# Shaping a nanobody against PhnH

The target is the phosphonate C-P lyase system protein PhnH from Pseudomonadota.

Target sequence: MSEVTDQDLQAWGPQRQQGVFRQLMRAFSFPGRIETLAGDAALTQTLATLVDSEVTLADPQQLIDALTRQRLQTRMAGAERAQFIVADGGLPPAFEPSLGTLESPELGATILLQVAKLGEGAAWQLSGPGIAASQSLAIAGLDPAWIARRRCWNEGFPLGVDLILIDRSRVLALPRTTSITPVTRITAQGEQ

Starting nanobody, numbered sequentially along the chain: QVQLQESGGGLVQAGGSLRLSCAASGNTFGIVFMGWYRQAPGKEREFVASILMYKMKNYADSVKGRFTISRDNAKNTVYLQMNSLKPEDTAVYYCAVLLAGPEPTGEEDYYWGQGTQVTVSS

Here is the predicted structure of the unmutated complex.
């Protein structure tokens, strides 16, 4: 059973939504850069900013509480057709999202993926637009099957999906144009 | 190096409509954001509407329900349909585009158009 908090109510405030949208703009412009949102309701704030009655949402694992779902006023759809999908990143992917078409790549899903913590955990190497050469990113509580399946979904650019990874208070984006590989390196102290 | 070409501004009576367009050309790979800002005389530039990553639309509260942003992805062109115009919508409207980059992002990192005047008479 969930309770409404002051932070949950603030998620629908216009100033909060504009601020979160700017943080998402930065996140997509610099993939893998962690943006810290106010408070500790990052999933709710992201949903309140991006999702309304004009889009479809899938929540196959019921990660969104009932009051939040009512406030979003969005149309629910199956994960294979929804424009936005919320999923538990600690579990392997259990659906095939829409990838869009060559003429309408925007029909590819945006997946909001809950993870335990951004900035800690297994390390990944990122490259692509918005990344000067390469950069590392650590993610705790992400099943690596997500990265493997994402690679398959994004093979036919511009078709594919975009990810927003979300922990309790922070977000980052992995647009379909970002290359992600596991970190492999040799150090004097061993590899993590 | 993105070049922006805006069009569609003009003079219109209150209650009327205008449609702005902004075509992006040049190095358009990696565009993450396209949108509209406006600036009235003596005021700071303010956000109007945007599209992030092809589909995530955002509107200033003062224009919700009256303005609609859309994008033709094949032409890298963004449109702003402005309905039910009010005298307070009078401003120079600027197209803004953000590319993915290695530096932190702010409004100072946008490519800006030259602006198009919208004047709404009462």
């Amino acid at each position: 059973m969930s309770e409404v908090t002051d932070q949950d109510l603030q998620a629908w405030g216009p100033q909060r939504q504009q601020g979160v949208f700017r943080q998402l703009m930065r996140a997509f412009s610099f993939p893998g850069r962690i943006e810290t949102l106010a408070g500790d309701a990052a999933l709710t704030q992201t949903l309140a900013t991006l999702v309304d009655s004009e889009v479809t949402l899938a929540d196959p694992q019921q990660l969104i509480d009932a009051l939040t779902r009512q406030r979003l006023q969005t149309r629910m759809a199956g994960a294979e057709r929804a424009q936005f999908i919320v999923a538990d990143g600690g579990l392997p992917p259990a659906f095939e999202p829409s990838l869009g078409t060559l003429e309408s790549p925007e029909l590819g899903a945006t997946i909001l993926l809950q993870v335990a913590k951004l900035g800690e955990g297994a390390a990944w190497q990122l490259s692509g637009p918005g990344i000067a050469a390469s950069q590392s990113l650590a993610i705790a509580g992400l099943d690596p099957a997500w990265i493997a399946r994402r690679r398959c979904w994004n093979e036919g650019f511009p078709l594919g999906v975009d990810l927003i990874l979300i922990d309790r208070s922070r977000v980052l984006a992995l647009p379909r144009t970002t290359s992600i590989t596991p970190v492999t390196r040799i150090t004097a102290q061993g590899e993590q | 190096q993105v070049q922006l070409q805006e069009s569609g501004g003009g003079l219109v009576q209150a209650g009327g409509s205008l449609r702005l367009s902004c075509a992006a050309s040049g190095n358009t790979f990696g565009i993450v954001f396209m949108g509209w800002y406006r600036q009235a005389p003596g005021k700071e530039r303010e956000f109007v509407a945007s599209i992030l990553m092809y589909k995530m639309k955002n509107y200033a509260d003062s224009v919700k329900g009256r303005f609609t942003i859309s994008r033709d992805n094949a032409k890298n062109t963004v449109y702003l349909q402005m309905n039910s115009l009010k005298p307070e919508d009078t401003a120079v409207y600027y197209c803004a585009v953000l590319l993915a980059g290695p530096e932190p992002t702010g409004e100072e990192d946008y490519y800006w158009g030259q602006g198009t005047q919208v004047t709404v008479s009462s």

Every structure and binding outcome here is computed rather than measured.

## The binder's loops

Design 1 makes three swaps in the template, the best binder so far. Val32 touches target Phe28 and Ser29, Lys55 hydrogen-bonds to target Gln83, Gly108 and Thr110, and Tyr110 rests on target Met25. Is predicted binding up, down or flat after Val32→Arg, Lys55→Arg and Tyr110→Leu?

Result: Down. Both arginines find hydrogen bonds, but Leu110 leaves Met25, and binder Gly101 loses its backbone bond to Ser29. The losses may outweigh the gains, though no single swap can be blamed.

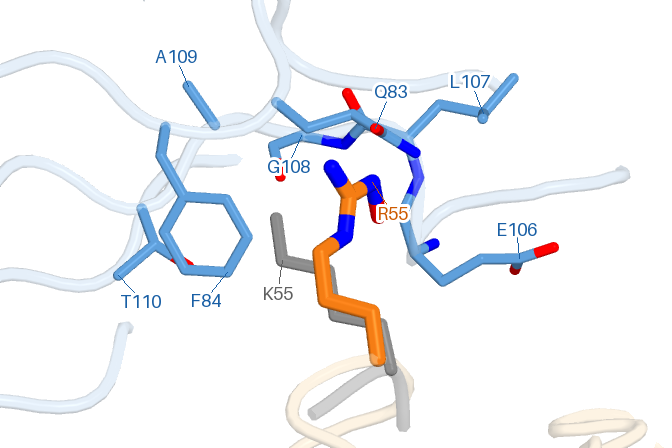
Lys55→Arg near target Phe84, Glu106 and Gly108, with the old side chain gray, the new one orange and target residues blue. In every panel, a dashed line is a polar contact in that particular model; the text counts only contacts that most of the models share.

Design 2 changes Ala100, which sits against target Ser29 and Pro129. True or false: with Ala100→Thr, predicted binding falls below the template's.

Result: False; it is about the same, and the template stays. Threonine touches the same residues, so its extra bulk apparently adds little.

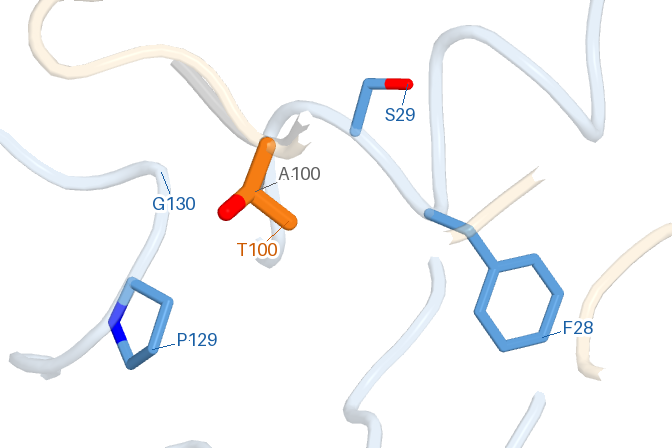
Ala100→Thr beside target Ser29 and Pro129.

Design 3 changes Leu52 in CDR2, which lies against target Phe21, Leu24, Met25 and Phe28. Does Leu52→Val weaken or strengthen predicted binding?

Result: It weakens it. Valine keeps Phe21 and Met25 but loses Leu24 and Phe28, probably because it is too short to span this hydrophobic helix face.

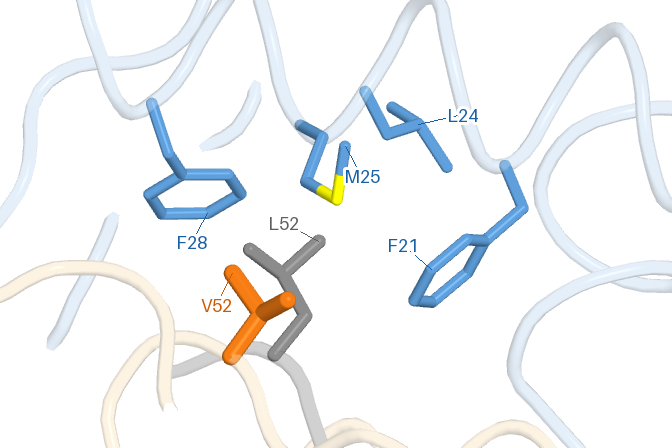
Leu52→Val with target Phe21, Leu24, Met25 and Phe28.

Design 4 reworks CDR3, where Leu99 grazes target Ser29, Pro104 touches target Arg33, Thr105 has no steady partner and Tyr110 meets target Met25. Is a variant with Leu99→Gly, Pro104→Glu, Thr105→Tyr and Tyr110→Leu likely to gain or lose affinity?

Result: Likely neither, and the template stays. None of the new residues holds a steady contact, suggesting that the old contacts contribute little.

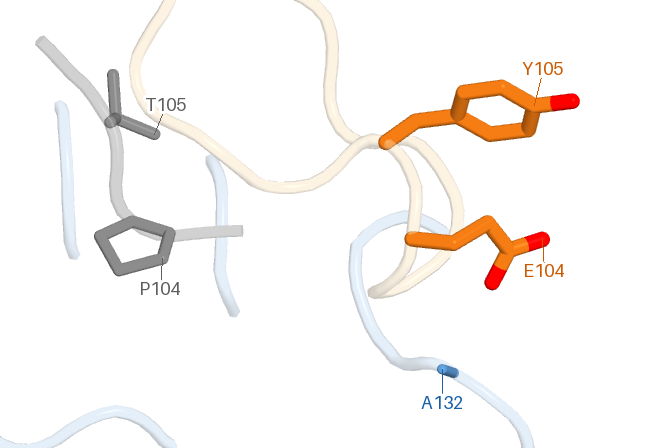
Thr105→Tyr and Pro104→Glu with target Ala132, the old binder overlaid on the new pose.

Design 5 changes Tyr54 in CDR2, which leans on target Glu106. Is predicted binding up, down or flat after Tyr54→Ile?

Result: Sharply down, with no reliable placement on the target. Tyrosine's flat ring or hydroxyl may be needed here, although its modest contact does not explain so large a drop.

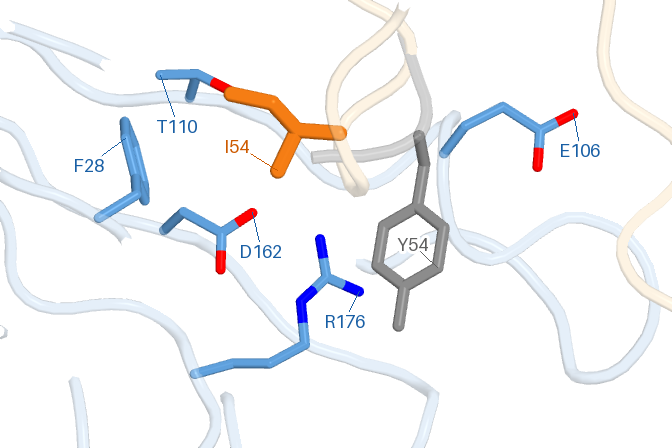
Tyr54→Ile overlaid on the template's pose, near target Glu106, Asp162 and Arg176.

## CDR3 and the surface around target Ser29

Design 6 returns to Pro104, beside target Arg33. True or false: with Pro104→Val, the binder is predicted to bind less well than the template.

Result: False; it is predicted to bind better and becomes the template. Val104 touches target Ser29 and its backbone hydrogen-bonds to Arg33, while binder Pro102 reaches target Phe30. Removing proline's rigid ring may let the loop settle, but the earlier glutamate design gained nothing, so valine itself probably matters.

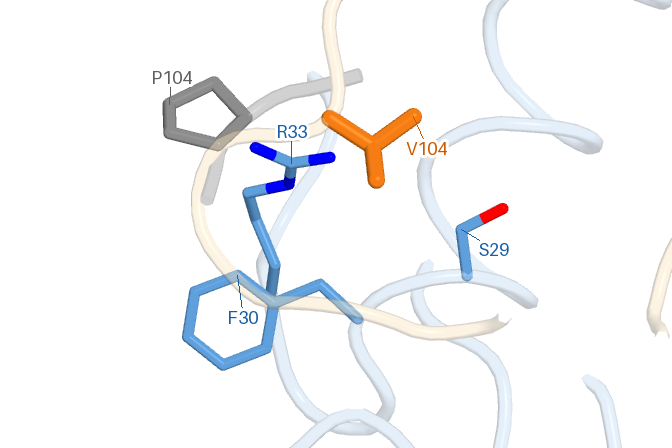
Pro104→Val with target Ser29, Phe30 and Arg33.

Design 7 alters Phe33 and Leu98, both on target Met25, along with Ala100 on target Ser29 and Pro129, and Pro102 on target Phe30. Do Phe33→Ser, Leu98→Pro, Ala100→Met and Pro102→Val weaken or strengthen predicted binding?

Result: They weaken it. Met100 and Val102 have no steady partners, and Pro98 only brushes Met25. A new salt bridge from binder Glu103 to target Arg33 apparently cannot offset the lost packing.

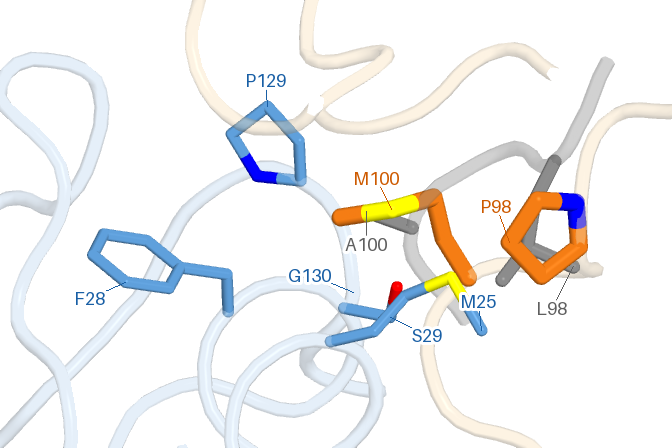
Ala100→Met and Leu98→Pro near target Met25, Ser29 and Pro129.

Design 8 spans all three loops. Gly30 skims target Pro129, Val32 touches target Ser29, Leu52 covers the target's Phe21–Phe28 face and Leu98 meets target Met25. Assess the likely affinity with Gly30→Lys, Val32→Gln, Leu52→Ile and Leu98→Ile.

Result: Likely a large loss, and no dependable pose emerges. Isoleucine branches near the backbone like the valine tried at 52 and may fit poorly too, but any of these swaps could be responsible.

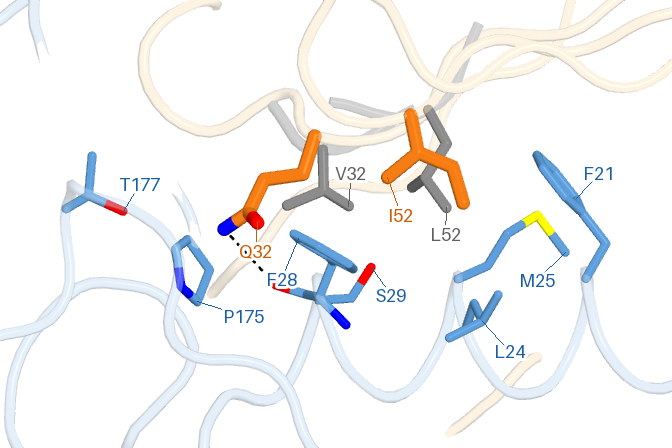
Leu52→Ile and Val32→Gln with target Phe21, Met25, Phe28 and Ser29.

Design 9 stays within CDR3. Ala100 touches target Ser29 and Pro129, Pro102 touches target Phe30, Glu107 has no steady partner and Tyr110 grazes target Met25. Is predicted binding up, down or flat after Ala100→Tyr, Pro102→Thr, Glu107→Asp and Tyr110→Phe?

Result: Far up, making this the template. Tyr100 nestles among target Phe28, Ser29, Pro31, Pro129 and Pro175 and hydrogen-bonds to target Thr177. The backbones of binder Leu99 and Thr102 bond to Ser29, Phe110 settles on Met25, and Asp107 stays free. Aromatic rings pack well against prolines, so Tyr100 plausibly helps, but the credit belongs to the set.

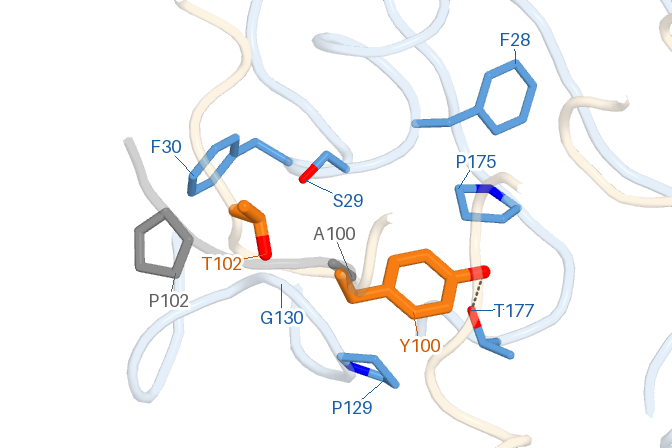
Ala100→Tyr and Pro102→Thr with target Ser29, Pro129, Pro175 and Thr177.

## CDR2 and the helix bearing target Phe21

Design 10 changes Ser50, which just reaches target Phe21. True or false: with Ser50→Thr, predicted binding no longer matches the template's.

Result: True; it is weaker. Thr50 presses on Phe21, but binder Tyr59 loses its backbone bond to target Gln18, and binder Val104 leaves target Met25. The added methyl may nudge the binder out of position.

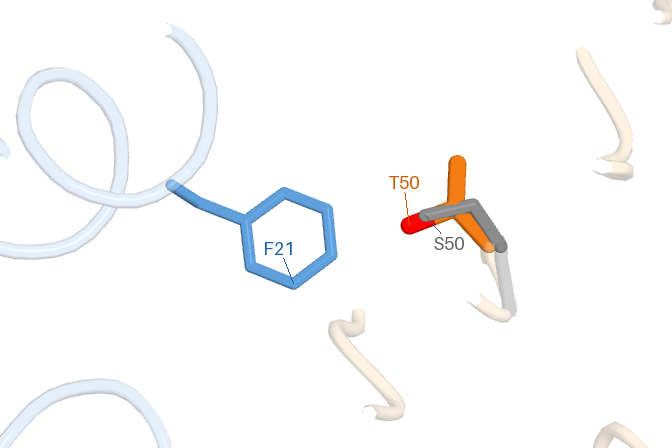
Ser50→Thr beside target Phe21.

Design 11 alters Ser50, Leu52 and Asn58, which surround target Phe21, and Tyr54 on target Glu106. Asn58 also hydrogen-bonds to target Gln18. Do Ser50→Val, Leu52→Trp, Tyr54→Lys and Asn58→Tyr weaken or strengthen predicted binding?

Result: They weaken it greatly. Trp52 reaches target Leu50 but loses target Met25, Lys54 still touches Glu106, and the bonds to Gln18 disappear. Binder Phe33 leaves Phe21, so crowding is a possible cause, as is losing Tyr54.

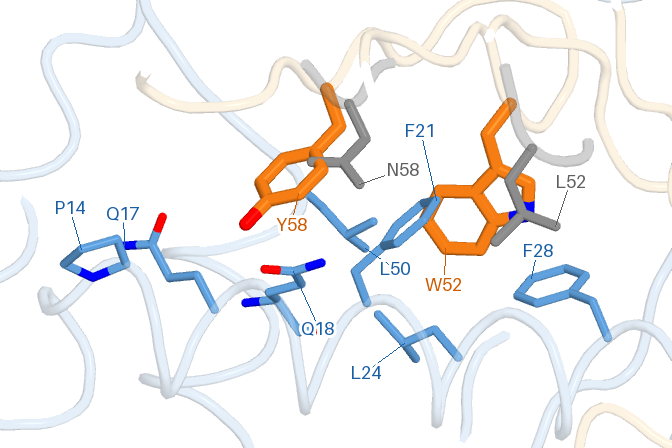
Leu52→Trp and Asn58→Tyr with target Gln18, Phe21, Phe28 and Leu50.

Design 12 changes Phe29, now on target Phe157; Lys55, bonded to target Gln83, Gly108 and Thr110; and Asn58, on target Gln18 and Phe21. Are Phe29→Leu, Lys55→Ser and Asn58→Leu likely to gain or lose affinity?

Result: Likely to gain, and this becomes the template. Leu29 and Ser55 make only light contact, while Leu58 lies along target Gln17, Gln18 and Phe21. Binder Met53 gains target Pro175, and binder Tyr54 gains target Pro105 and Arg176. Closer CDR2 packing may outweigh the surrendered hydrogen bonds, though no swap is tested alone.

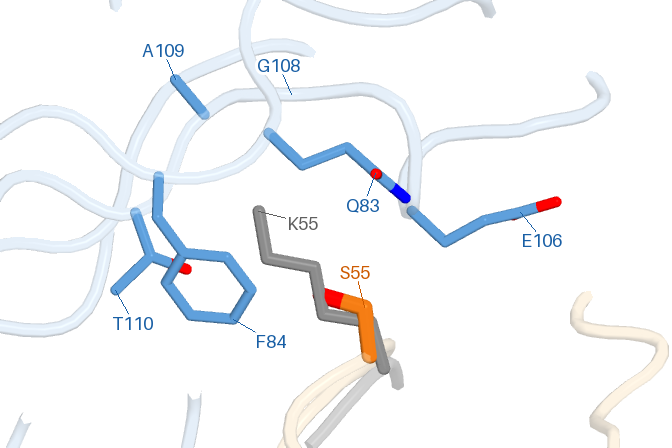
Lys55→Ser near target Gln83, Phe84, Gly108 and Thr110.

## Around target Phe28 and Glu106

Design 13 changes Val32, which brushes target Phe28 and Ser29; Met56, on target Phe28, Leu50 and Phe84; and Tyr100, among the target's prolines. Is predicted binding up, down or flat after Val32→Met, Met56→His and Tyr100→Arg?

Result: Far down. Met32 reaches target Met25, His56 bonds to target Thr110 and Arg100 keeps the bond to target Thr177. However, His56 and Arg100 both leave Phe28, and Arg100 loses target Pro31 and Pro175. Polar contacts seem a poor substitute for this packing.

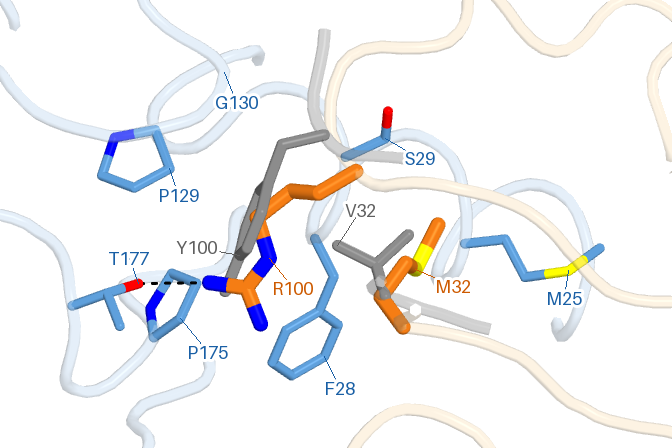
Tyr100→Arg and Val32→Met with target Met25, Phe28, Pro129 and Thr177.

Design 14 alters Tyr54 and Ser55, both near target Glu106, plus Leu98 on target Met25 and Leu99, backbone-bonded to target Ser29. True or false: with Tyr54→Asp, Ser55→Glu, Leu98→Phe and Leu99→Phe, predicted binding falls short of the template's.

Result: True, by a wide margin, and the complex cannot be modelled with confidence. Glu106 may repel the new acids, although losing tyrosine could be enough.

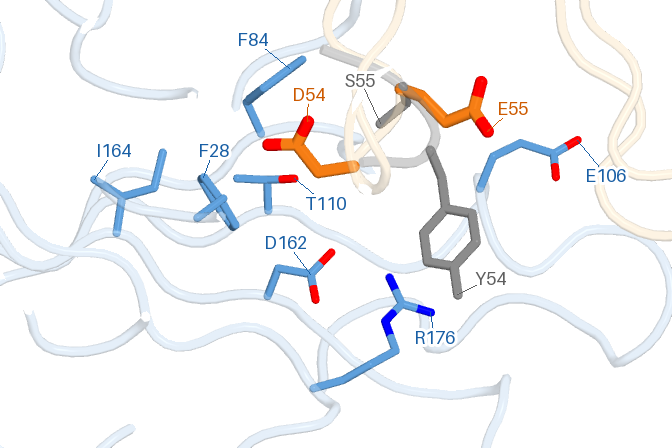
Tyr54→Asp and Ser55→Glu overlaid on the template's pose, near target Glu106, Asp162 and Arg176.

Design 15 changes Ser50 near target Phe21, Tyr54 on target Pro105, Glu106 and Arg176, Leu99 at target Ser29, and Glu103, salt-bridged to target Arg33. Do Ser50→Ile, Tyr54→Trp, Leu99→His and Glu103→Ala weaken or strengthen predicted binding?

Result: They weaken it severely. Trp54 and His99 keep their partners, but the salt bridge goes, and as Ile50 meets Phe21, binder Phe33 leaves it. Extra bulk at 50 is again a suspect, among several.

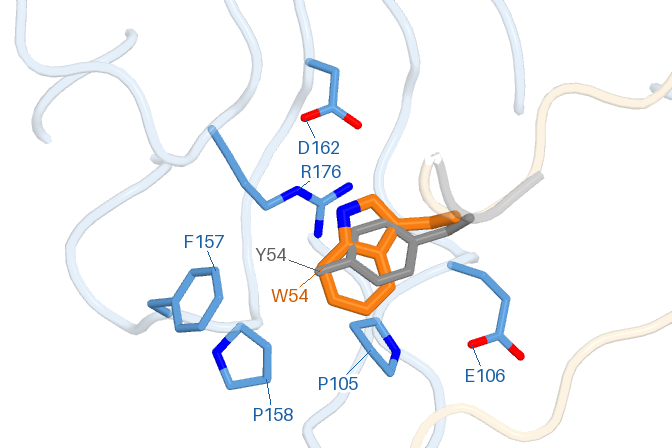
Tyr54→Trp with target Pro105, Glu106 and Arg176.

Design 16 changes only Met56, which touches target Phe28, Leu50 and Phe84. Is Met56→Leu likely to gain or lose affinity?

Result: Likely neither, so the template stays. Leucine keeps Phe28 and Leu50 and trades Phe84 for target Thr110, suggesting that either medium-sized hydrophobic side chain serves.

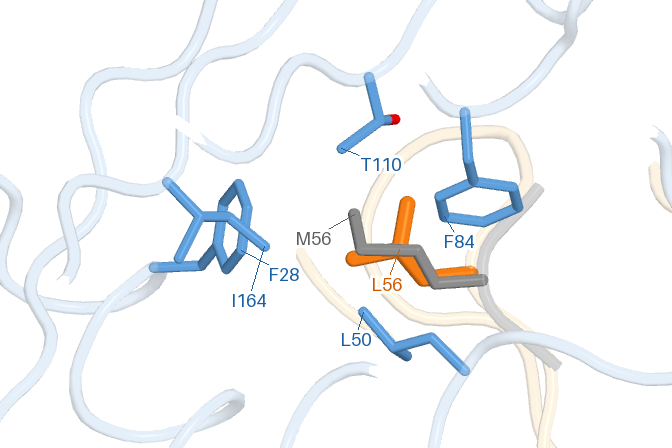
Met56→Leu with target Phe28, Leu50, Phe84 and Thr110.

## What PhnH wants from a binder

Design 12 is the best overall, with a confidently modelled interface and far better predicted binding than the start. It carries Phe29→Leu, Lys55→Ser, Asn58→Leu, Ala100→Tyr, Pro102→Thr, Pro104→Val, Glu107→Asp and Tyr110→Phe.

Final sequence: QVQLQESGGGLVQAGGSLRLSCAASGNTLGIVFMGWYRQAPGKEREFVASILMYSMKLYADSVKGRFTISRDNAKNTVYLQMNSLKPEDTAVYYCAVLLYGTEVTGDEDFYWGQGTQVTVSS

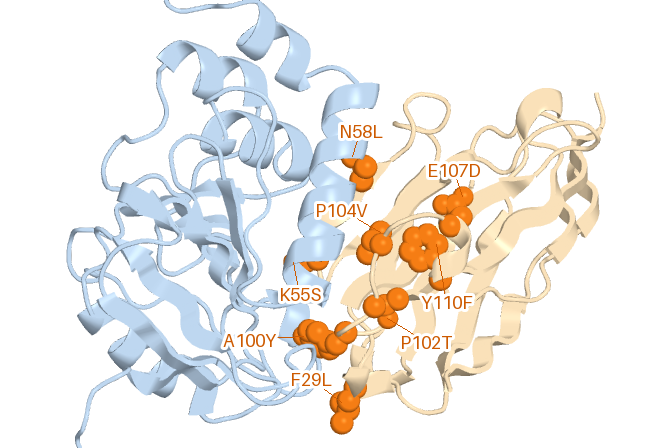
The final complex, with the target pale blue, the binder pale orange and changed side chains as orange spheres.

The predictions favor hydrophobic cover for the target's Phe21, Leu24, Met25 and Phe28. Binder Leu52 is central, supported by Phe33, Leu58, Leu98, Val104, Phe110 and methionine or leucine at 56. They also favor binder Tyr54 against target Glu106 and small serines at binder positions 50 and 55. In CDR3, the preferred arrangement has Tyr100 among the target's prolines, backbone bonds to target Ser29, and Glu103 paired with target Arg33.

The clearest things to avoid in the binder, each tested alone, are shortening Leu52, enlarging Ser50 and replacing Tyr54 with isoleucine. Combined swaps also caution against other replacements for Tyr54, longer side chains at 32, acids facing target Glu106, and trading packing on target Phe28 for polar contacts.